The target was the bacterial ribosome hibernation promoting factor.

Target sequence: MKINFSFRHMDSSEAIKNHVSAKLQRLERFEDQEMAIDTTFSVVKFQKTAEFRVSGANGTFLQTETREDLFEAIDVAIDKLDRQLSRAKAKRKHHKGNQAATPHEIG

Starting antibody Fv, with heavy (HC) and light (LC) chains each numbered sequentially: VH: QVQLVQSGAEVKKPGASVKVSCKGSGYTSRDAIIHWVRQAPGQRLEWIGEIFLYNGVTKYNQKFKGRVTLTVDISASTAYMELSSLRSEDTAVYYCARQEVISSNTIWGQGTLVTVSS VL: DVVMTQSPLSLPVTPGEPASISCRSSQSLLDSDGNYLLNWYLQKPGQSPQLLIYGASNLASGVPDRFSGSGSGTDFTLKISRVEAEDVGVYYCMQSLQIPYTFGQGTKVEIK

Folding the sequences together gives this model.
């Protein structure tokens, strides 16, 4: 897993990087090959935004969340990204299973 | 501006424990780290440990491991430092400091004198 | 533990003149992202410490631009371009690369 960090209108932070890296590790279960994740954190007035873009063999997935607390935005975005990847994986397995499930072809 | 107000001075006997409080308005935002630092008379500042308000994760100076406990009550906007098995060399002014993760802005409490004497 | 050594320990100054404080660490303070994890604090008489510089050279919010920080590796410097009477107090450097975070001895700045 390759994770890129971008900070807009704010300084980089080890607390953010450590938290995000730990939370993103579980997403490797959705890909057989290395995925790339672009992370962007920004502040405009009191609004903090966390954006995650997953790029891998199975496509591109994006989640963006804005909160007054950045770590809340991070956790909500990653949870939504996890669900998005899970649904996409289930669709791939269901679609492939339907194509292969013709009875005379299984014989 | 967030302001940190610490509990008052304490006089303790060796072997006792002390619990210093640090109250502020900024604890409703959990994107901050509370540090504890002390300064014995004529000595340099000494870092005791920290607690990350978002998840409660603590880090401690090994010198104090086993004797110090850092906690936070988010609803009361209050952080606590408890130091046990007090010794005369623990006599110091104890400070809390709130560091914002995003801006690195740091504010300090006014300090709490803890005196350990028999 | 990383040892932090300041010099001078006492610095008498004349208002309007520049001042410089040195801080040396027992090991490099460079992190994996290329940042130097060194902060400078000022404790004015009767007050708690306040942050002046973070990351060796970044000015903290609300700090006048007559303060600047520089350095790399193990050698760091805080400069005041024109000292003002309100700059008196004790200056500390601190490393935040490794726990326990450690401070220098302090440099007492006072008016001649």

All structures and binding effects were computed rather than measured, and may be mistaken.

Trial 1 combined HC D31P with LC N35M, and predicted affinity fell relative to the starting design, which remained the parent. HC Asp31, in CDR-H1, had hydrogen-bonded to the backbone of target Leu70 and packed against target Phe71, while LC Asn35 only grazed target Ser12. The variant could not be placed reliably on the target. Proline may have cost the hydrogen bond or distorted the loop, but neither replacement was tested alone.

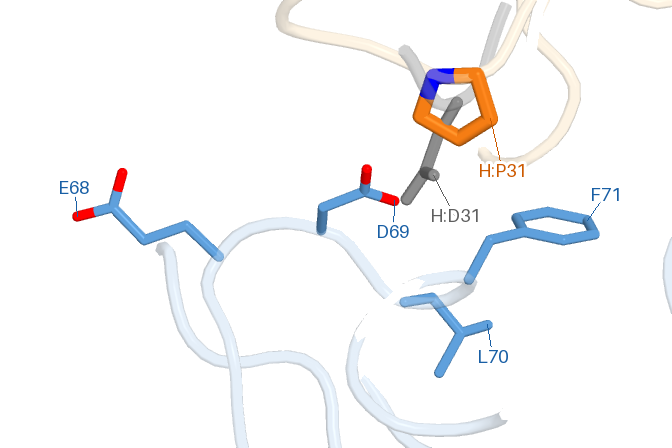
HC D31P near target Glu68, Asp69, Leu70 and Phe71, with the old side chain gray, the new one orange and target residues blue. Throughout, dashed lines are the polar contacts of just the one model drawn; some don't hold up in repeat predictions, and the text doesn't count them.

Trial 2, HC D31Y with HC I102E, was predicted to diminish binding greatly. In the parent, HC Ile102 of CDR-H3 lay against target Met10, Val43, Lys48 and Leu70. No credible binding mode emerged for the variant. Despite the lysine, this patch is mostly nonpolar and probably suited a carboxylate poorly, although the tyrosine could also have contributed.

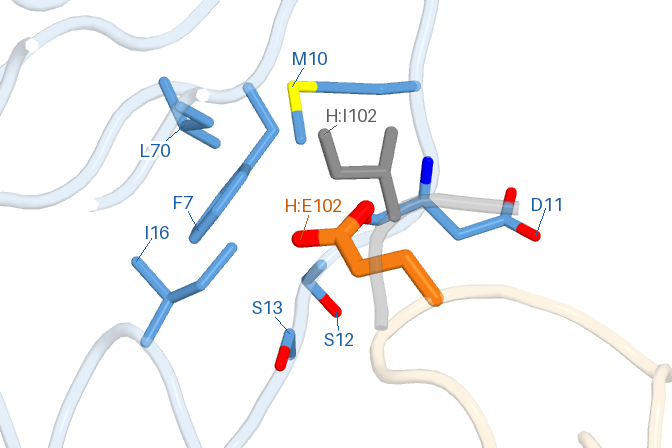
HC I102E with target residues including Met10, Asp11, Ile16 and Leu70.

Trial 3 paired HC D31Y with HC I102W, giving what was expected to be a much weaker binder. Its position on the target was uncertain. Tryptophan kept HC position 102 hydrophobic, but may have been too large for the space isoleucine had filled. Because HC D31Y was shared with the previous trial, it could also have accounted for both losses.

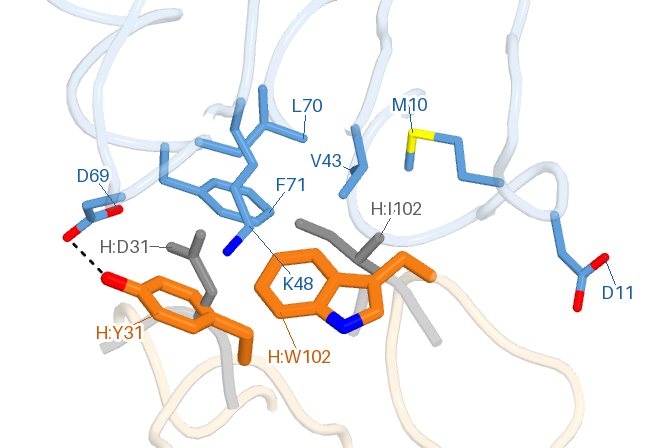
HC I102W and HC D31Y with target residues including Met10, Val43, Lys48, Leu70 and Phe71.

In trial 4, LC Y54N was predicted to be neutral and was not kept. The framework residue LC Tyr54 had packed against target Asp11 and hydrogen-bonded to it, whereas the shorter asparagine hardly reached it. That contact therefore appeared to contribute little.

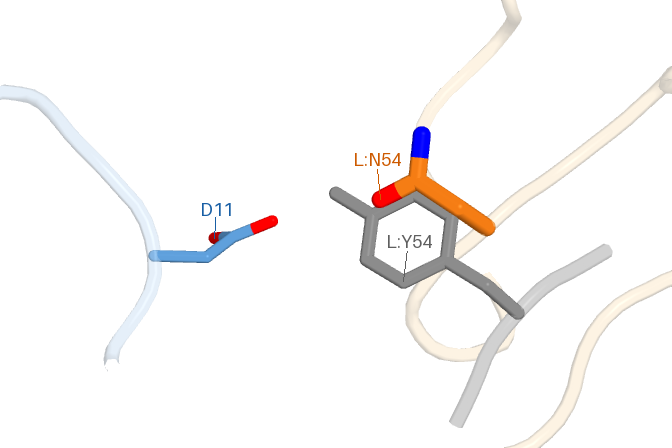
LC Y54N beside target Asp11.

Trial 5 introduced HC Y54L, and the modelled interface deteriorated severely. HC Tyr54, in CDR-H2, had rested against target His19, Phe71, Glu72 and Asp75, with hydrogen bonds to Asp75 and the Phe71 backbone. The leucine variant yielded no dependable complex. Hydrophobicity alone seemed insufficient here, as leucine offers neither a flat ring to lie against these helical residues nor a hydroxyl.

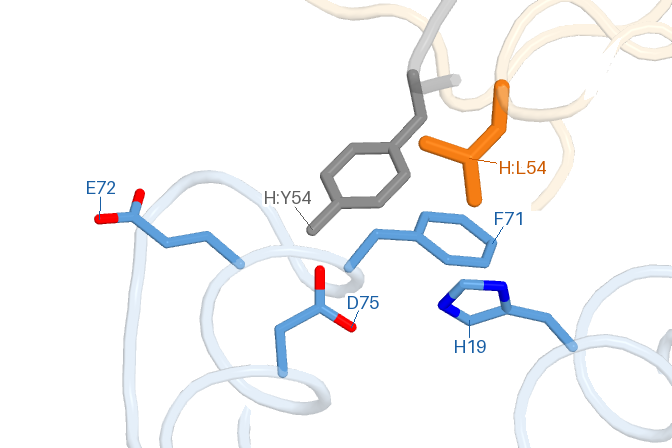
HC Y54L among target His19, Phe71, Glu72 and Asp75.

Trial 6, LC Y54W, left predicted affinity about the same, and the parent was retained. Tryptophan still packed against target Asp11 but lacked the tyrosine's hydrogen bond. Together with the asparagine result, this suggested that the position tolerated very different side-chain sizes.

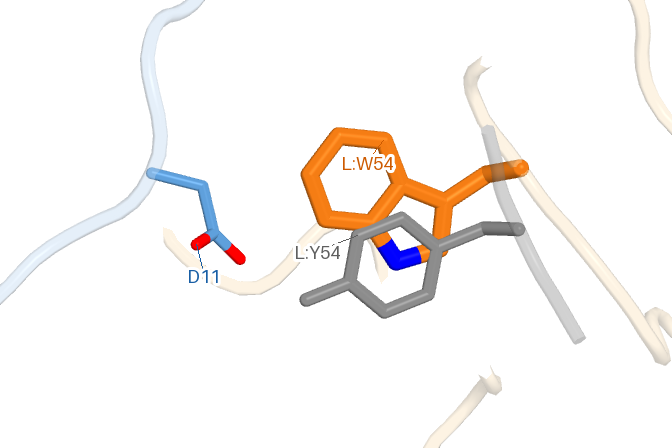
LC Y54W beside target Asp11.

In trial 7, HC Y54E and HC I102R together were predicted to be strongly deleterious. The variant had no well-defined placement. Glutamate would have put a negative charge near target Glu72 and Asp75, while arginine would have brought a positive charge to a largely hydrophobic patch beside target Lys48. Either mismatch might have been enough.

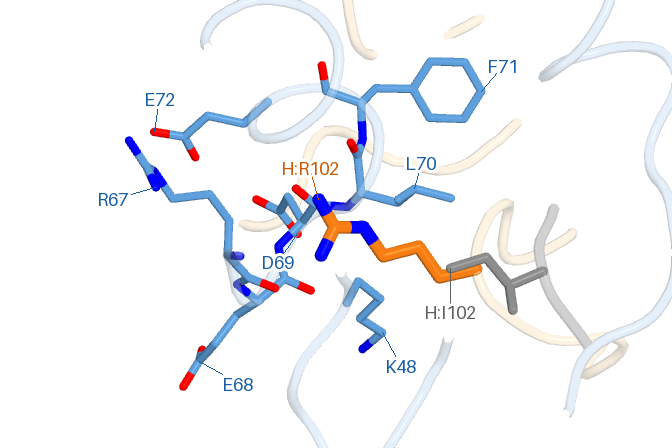
HC I102R, overlaid on the parent's pose, with target residues including Lys48, Asp69, Leu70 and Phe71.

Trial 8 introduced LC D31N, and predicted affinity rose. LC Asp31, in CDR-L1, had sat close to the like charge of target Glu14. Asparagine, nearly the same size but uncharged, formed a hydrogen bond to that glutamate. Exchanging a repulsion for a favorable polar contact probably explained the gain, and this variant became the parent.

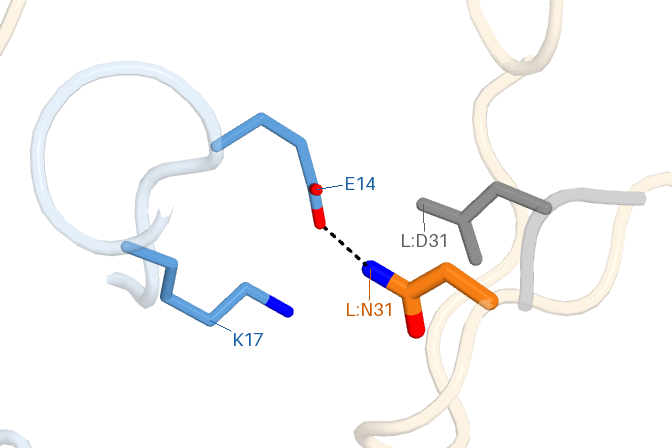
LC D31N near target Glu14 and Lys17.

Trial 9 combined HC F52L with LC L59R and was predicted to boost binding. Leucine at HC position 52 packed against target Phe71, as phenylalanine had, and LC position 59 in CDR-L2 made no lasting target contact before or after. The contacts did not explain the gain or show which replacement produced it. Both were carried forward.

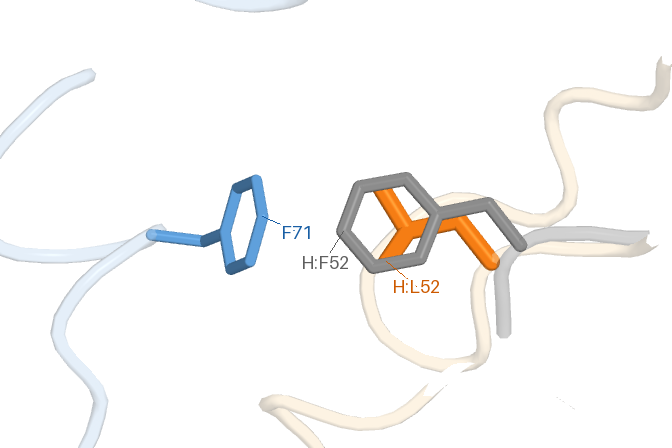
HC F52L beside target Phe71.

In trial 10, HC D31E and HC N55S were made together, and the modelled interface improved. In the parent, HC Asp31 had packed against target Asp69, Leu70 and Phe71 and hydrogen-bonded to the backbones of the latter two. The longer glutamate reached target Lys48 to form a salt bridge. It kept the Leu70 backbone bond and the packing against Phe71 and Asp69, whose like charge remained close.

HC Asn55 had only brushed target His19, and serine made no steady contact. Elsewhere, HC Tyr54 gained packing against target Asp69, while HC Arg30 lost its salt bridge to that residue. The bridge to target Lys48 was a plausible source of the gain, but the replacements were not separated. Both entered the parent.

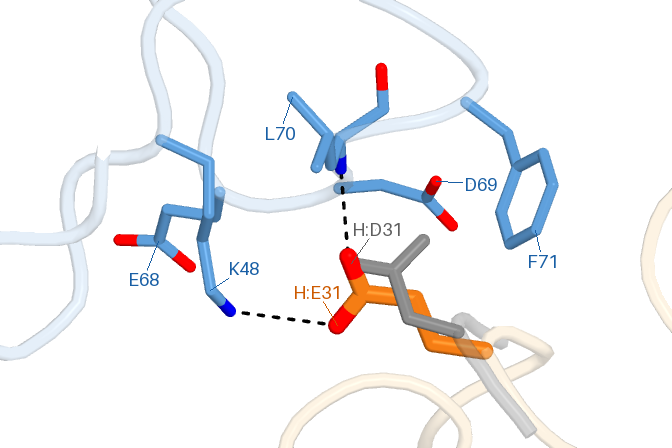
HC D31E with target Lys48, Glu68, Asp69, Leu70 and Phe71.

Trial 11 paired HC R30G with LC N31Y, and predicted affinity fell sharply. By this point HC Arg30 made only glancing contact with target Asp69, whereas LC Asn31 held the hydrogen bond to target Glu14. No trustworthy complex was obtained. Tyrosine may have been too bulky to preserve that bond, and glycine may have loosened CDR-H1.

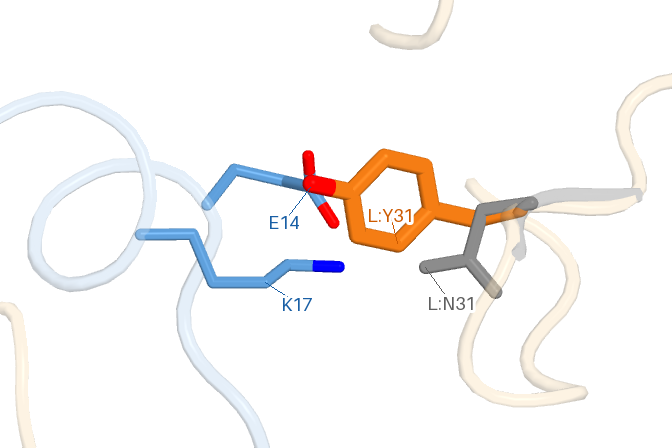
LC N31Y, overlaid on the parent's pose, near target Glu14 and Lys17.

Trial 12, HC E31W with HC V101L, was expected to give a far weaker binder. HC Glu31 had supplied the salt bridge to target Lys48, and HC Val101 had nestled against target Ala15, Ile16 and Phe71. The variant's binding mode was unresolved. Tryptophan cannot form that bridge, and leucine may have overfilled the valine's site, but their separate effects were unknown.

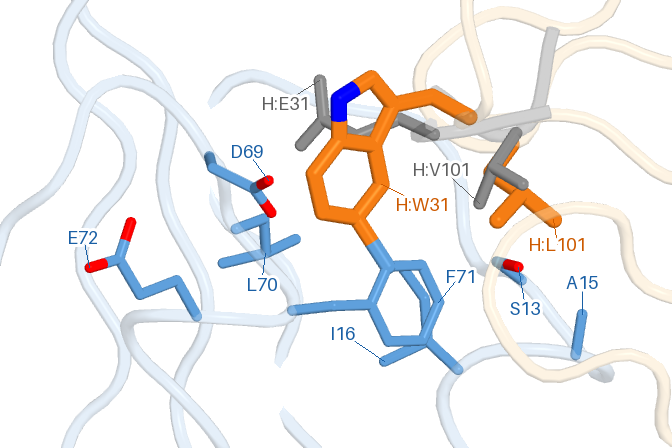
HC E31W and HC V101L with target residues including Ala15, Ile16, Asp69 and Phe71.

In trial 13, LC N35T left the modelled interface about as good as before and was not adopted. In this parent, LC Asn35 hydrogen-bonded to target Ser12, which threonine touched only lightly. The bond seemed dispensable, much like the one to neighboring Asp11 in the same target loop.

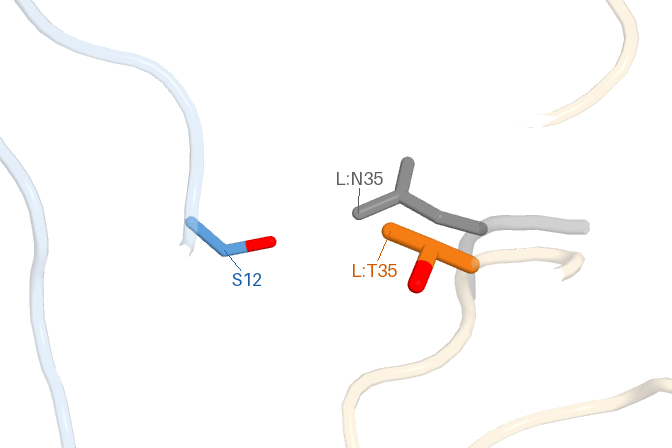
LC N35T beside target Ser12.

Trial 14 introduced HC Y54N, which was predicted to be highly deleterious. The tyrosine had packed against target His19, Asp69, Phe71, Glu72 and Asp75 and hydrogen-bonded to Asp75, and without it the antibody found no convincing placement. Asparagine can form hydrogen bonds, but presumably lacked the necessary reach and surface area. Neither this small polar residue nor the earlier leucine could stand in for tyrosine.

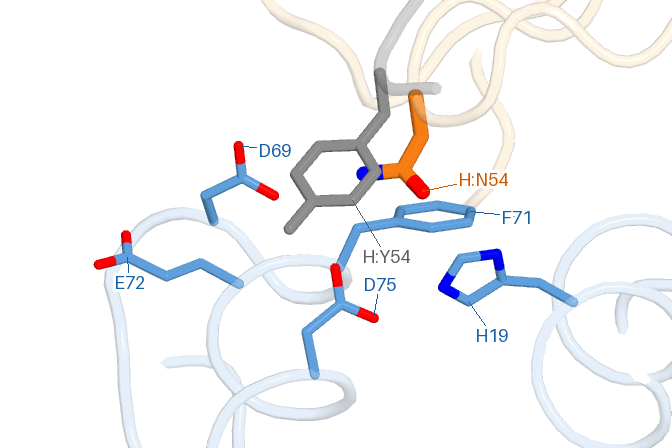
HC Y54N among target His19, Asp69, Phe71, Glu72 and Asp75.

Trial 15, LC N31Q, was predicted to diminish binding. Glutamine kept the hydrogen bond to target Glu14 and added packing against it, but LC Asn35 lost its bond to target Ser12. Losing that bond had been tolerated in trial 13, so the contacts did not fully explain the result. The extra methylene may have shifted CDR-L1 unfavorably.

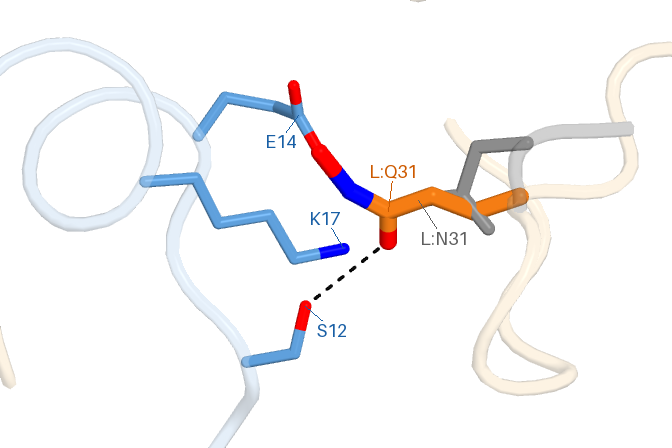
LC N31Q with target Ser12, Glu14 and Lys17.

Trial 16 combined LC D33G with LC Y54F, and the modelled interface deteriorated. Although close to the like charge of target Glu14, LC Asp33 had hydrogen-bonded to target Ser12 and formed both packing and a salt bridge with target Lys17. Glycine scarcely contacted that lysine, and phenylalanine lost the hydrogen bond to target Asp11. Since other replacements of LC Tyr54 had been neutral, removing the aspartate was the likelier cause, though it was not tested alone.

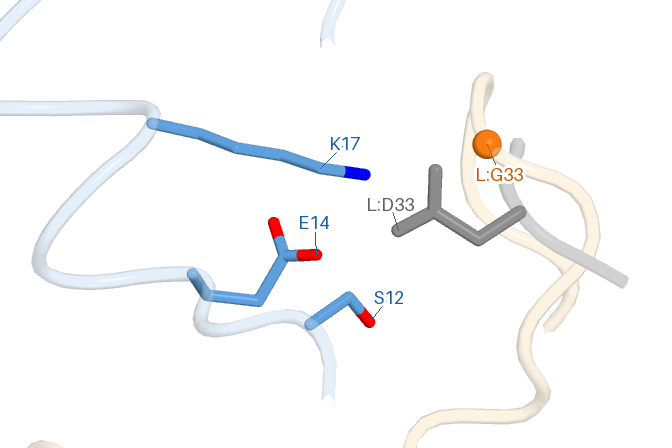
LC D33G with target Ser12, Glu14 and Lys17.

The best design overall was the parent established in trial 10, carrying HC D31E, F52L and N55S together with LC D31N and L59R. It was expected to be a much stronger binder than the starting design, and its interface was modelled with confidence.

Final sequence: VH: QVQLVQSGAEVKKPGASVKVSCKGSGYTSREAIIHWVRQAPGQRLEWIGEILLYSGVTKYNQKFKGRVTLTVDISASTAYMELSSLRSEDTAVYYCARQEVISSNTIWGQGTLVTVSS VL: DVVMTQSPLSLPVTPGEPASISCRSSQSLLNSDGNYLLNWYLQKPGQSPQLLIYGASNRASGVPDRFSGSGSGTDFTLKISRVEAEDVGVYYCMQSLQIPYTFGQGTKVEIK

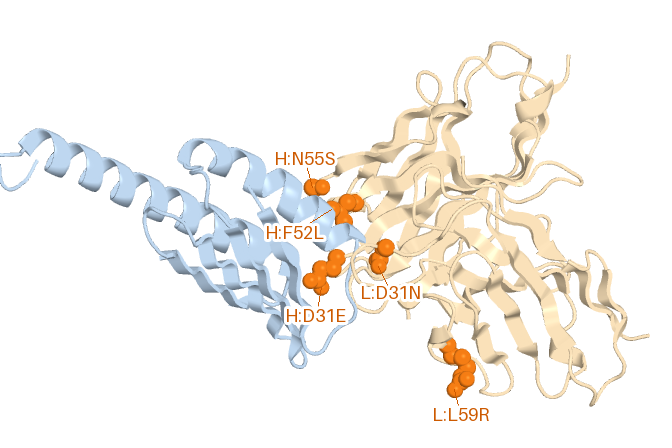
The whole final complex, with the target pale blue, the binder pale orange and side chains that differ from the start as orange spheres.

The predictions favored a binder that surrounded target Phe71 with closely fitting HC side chains. Tyrosine was clearly preferred at HC position 54, where it combined broad ring packing with a hydrogen bond to target Asp75. Modest aliphatic residues completed this region: HC Leu52 against target Phe71, HC Val101 against target Ala15, Ile16 and Phe71, and HC Ile102 against target Met10, Val43 and Leu70. At HC position 31, the favored design had a glutamate long enough to reach target Lys48 while bonding to the target Leu70 backbone. The evidence for HC positions 31, 52, 101 and 102 came only from paired replacements.

On the LC side, the predictions favored a compact, neutral hydrogen-bond donor, Asn31, facing target Glu14, and probably the acidic Asp33 facing target Lys17. LC position 54 tolerated asparagine or tryptophan, and LC position 35 tolerated threonine. The models argued against replacing HC Tyr54 and against an acidic or longer side chain at LC position 31. With less certainty, they also disfavored charge or extra bulk at HC position 102, a larger residue at HC position 101, proline or aromatics at HC position 31, and glycine at HC position 30 or LC position 33.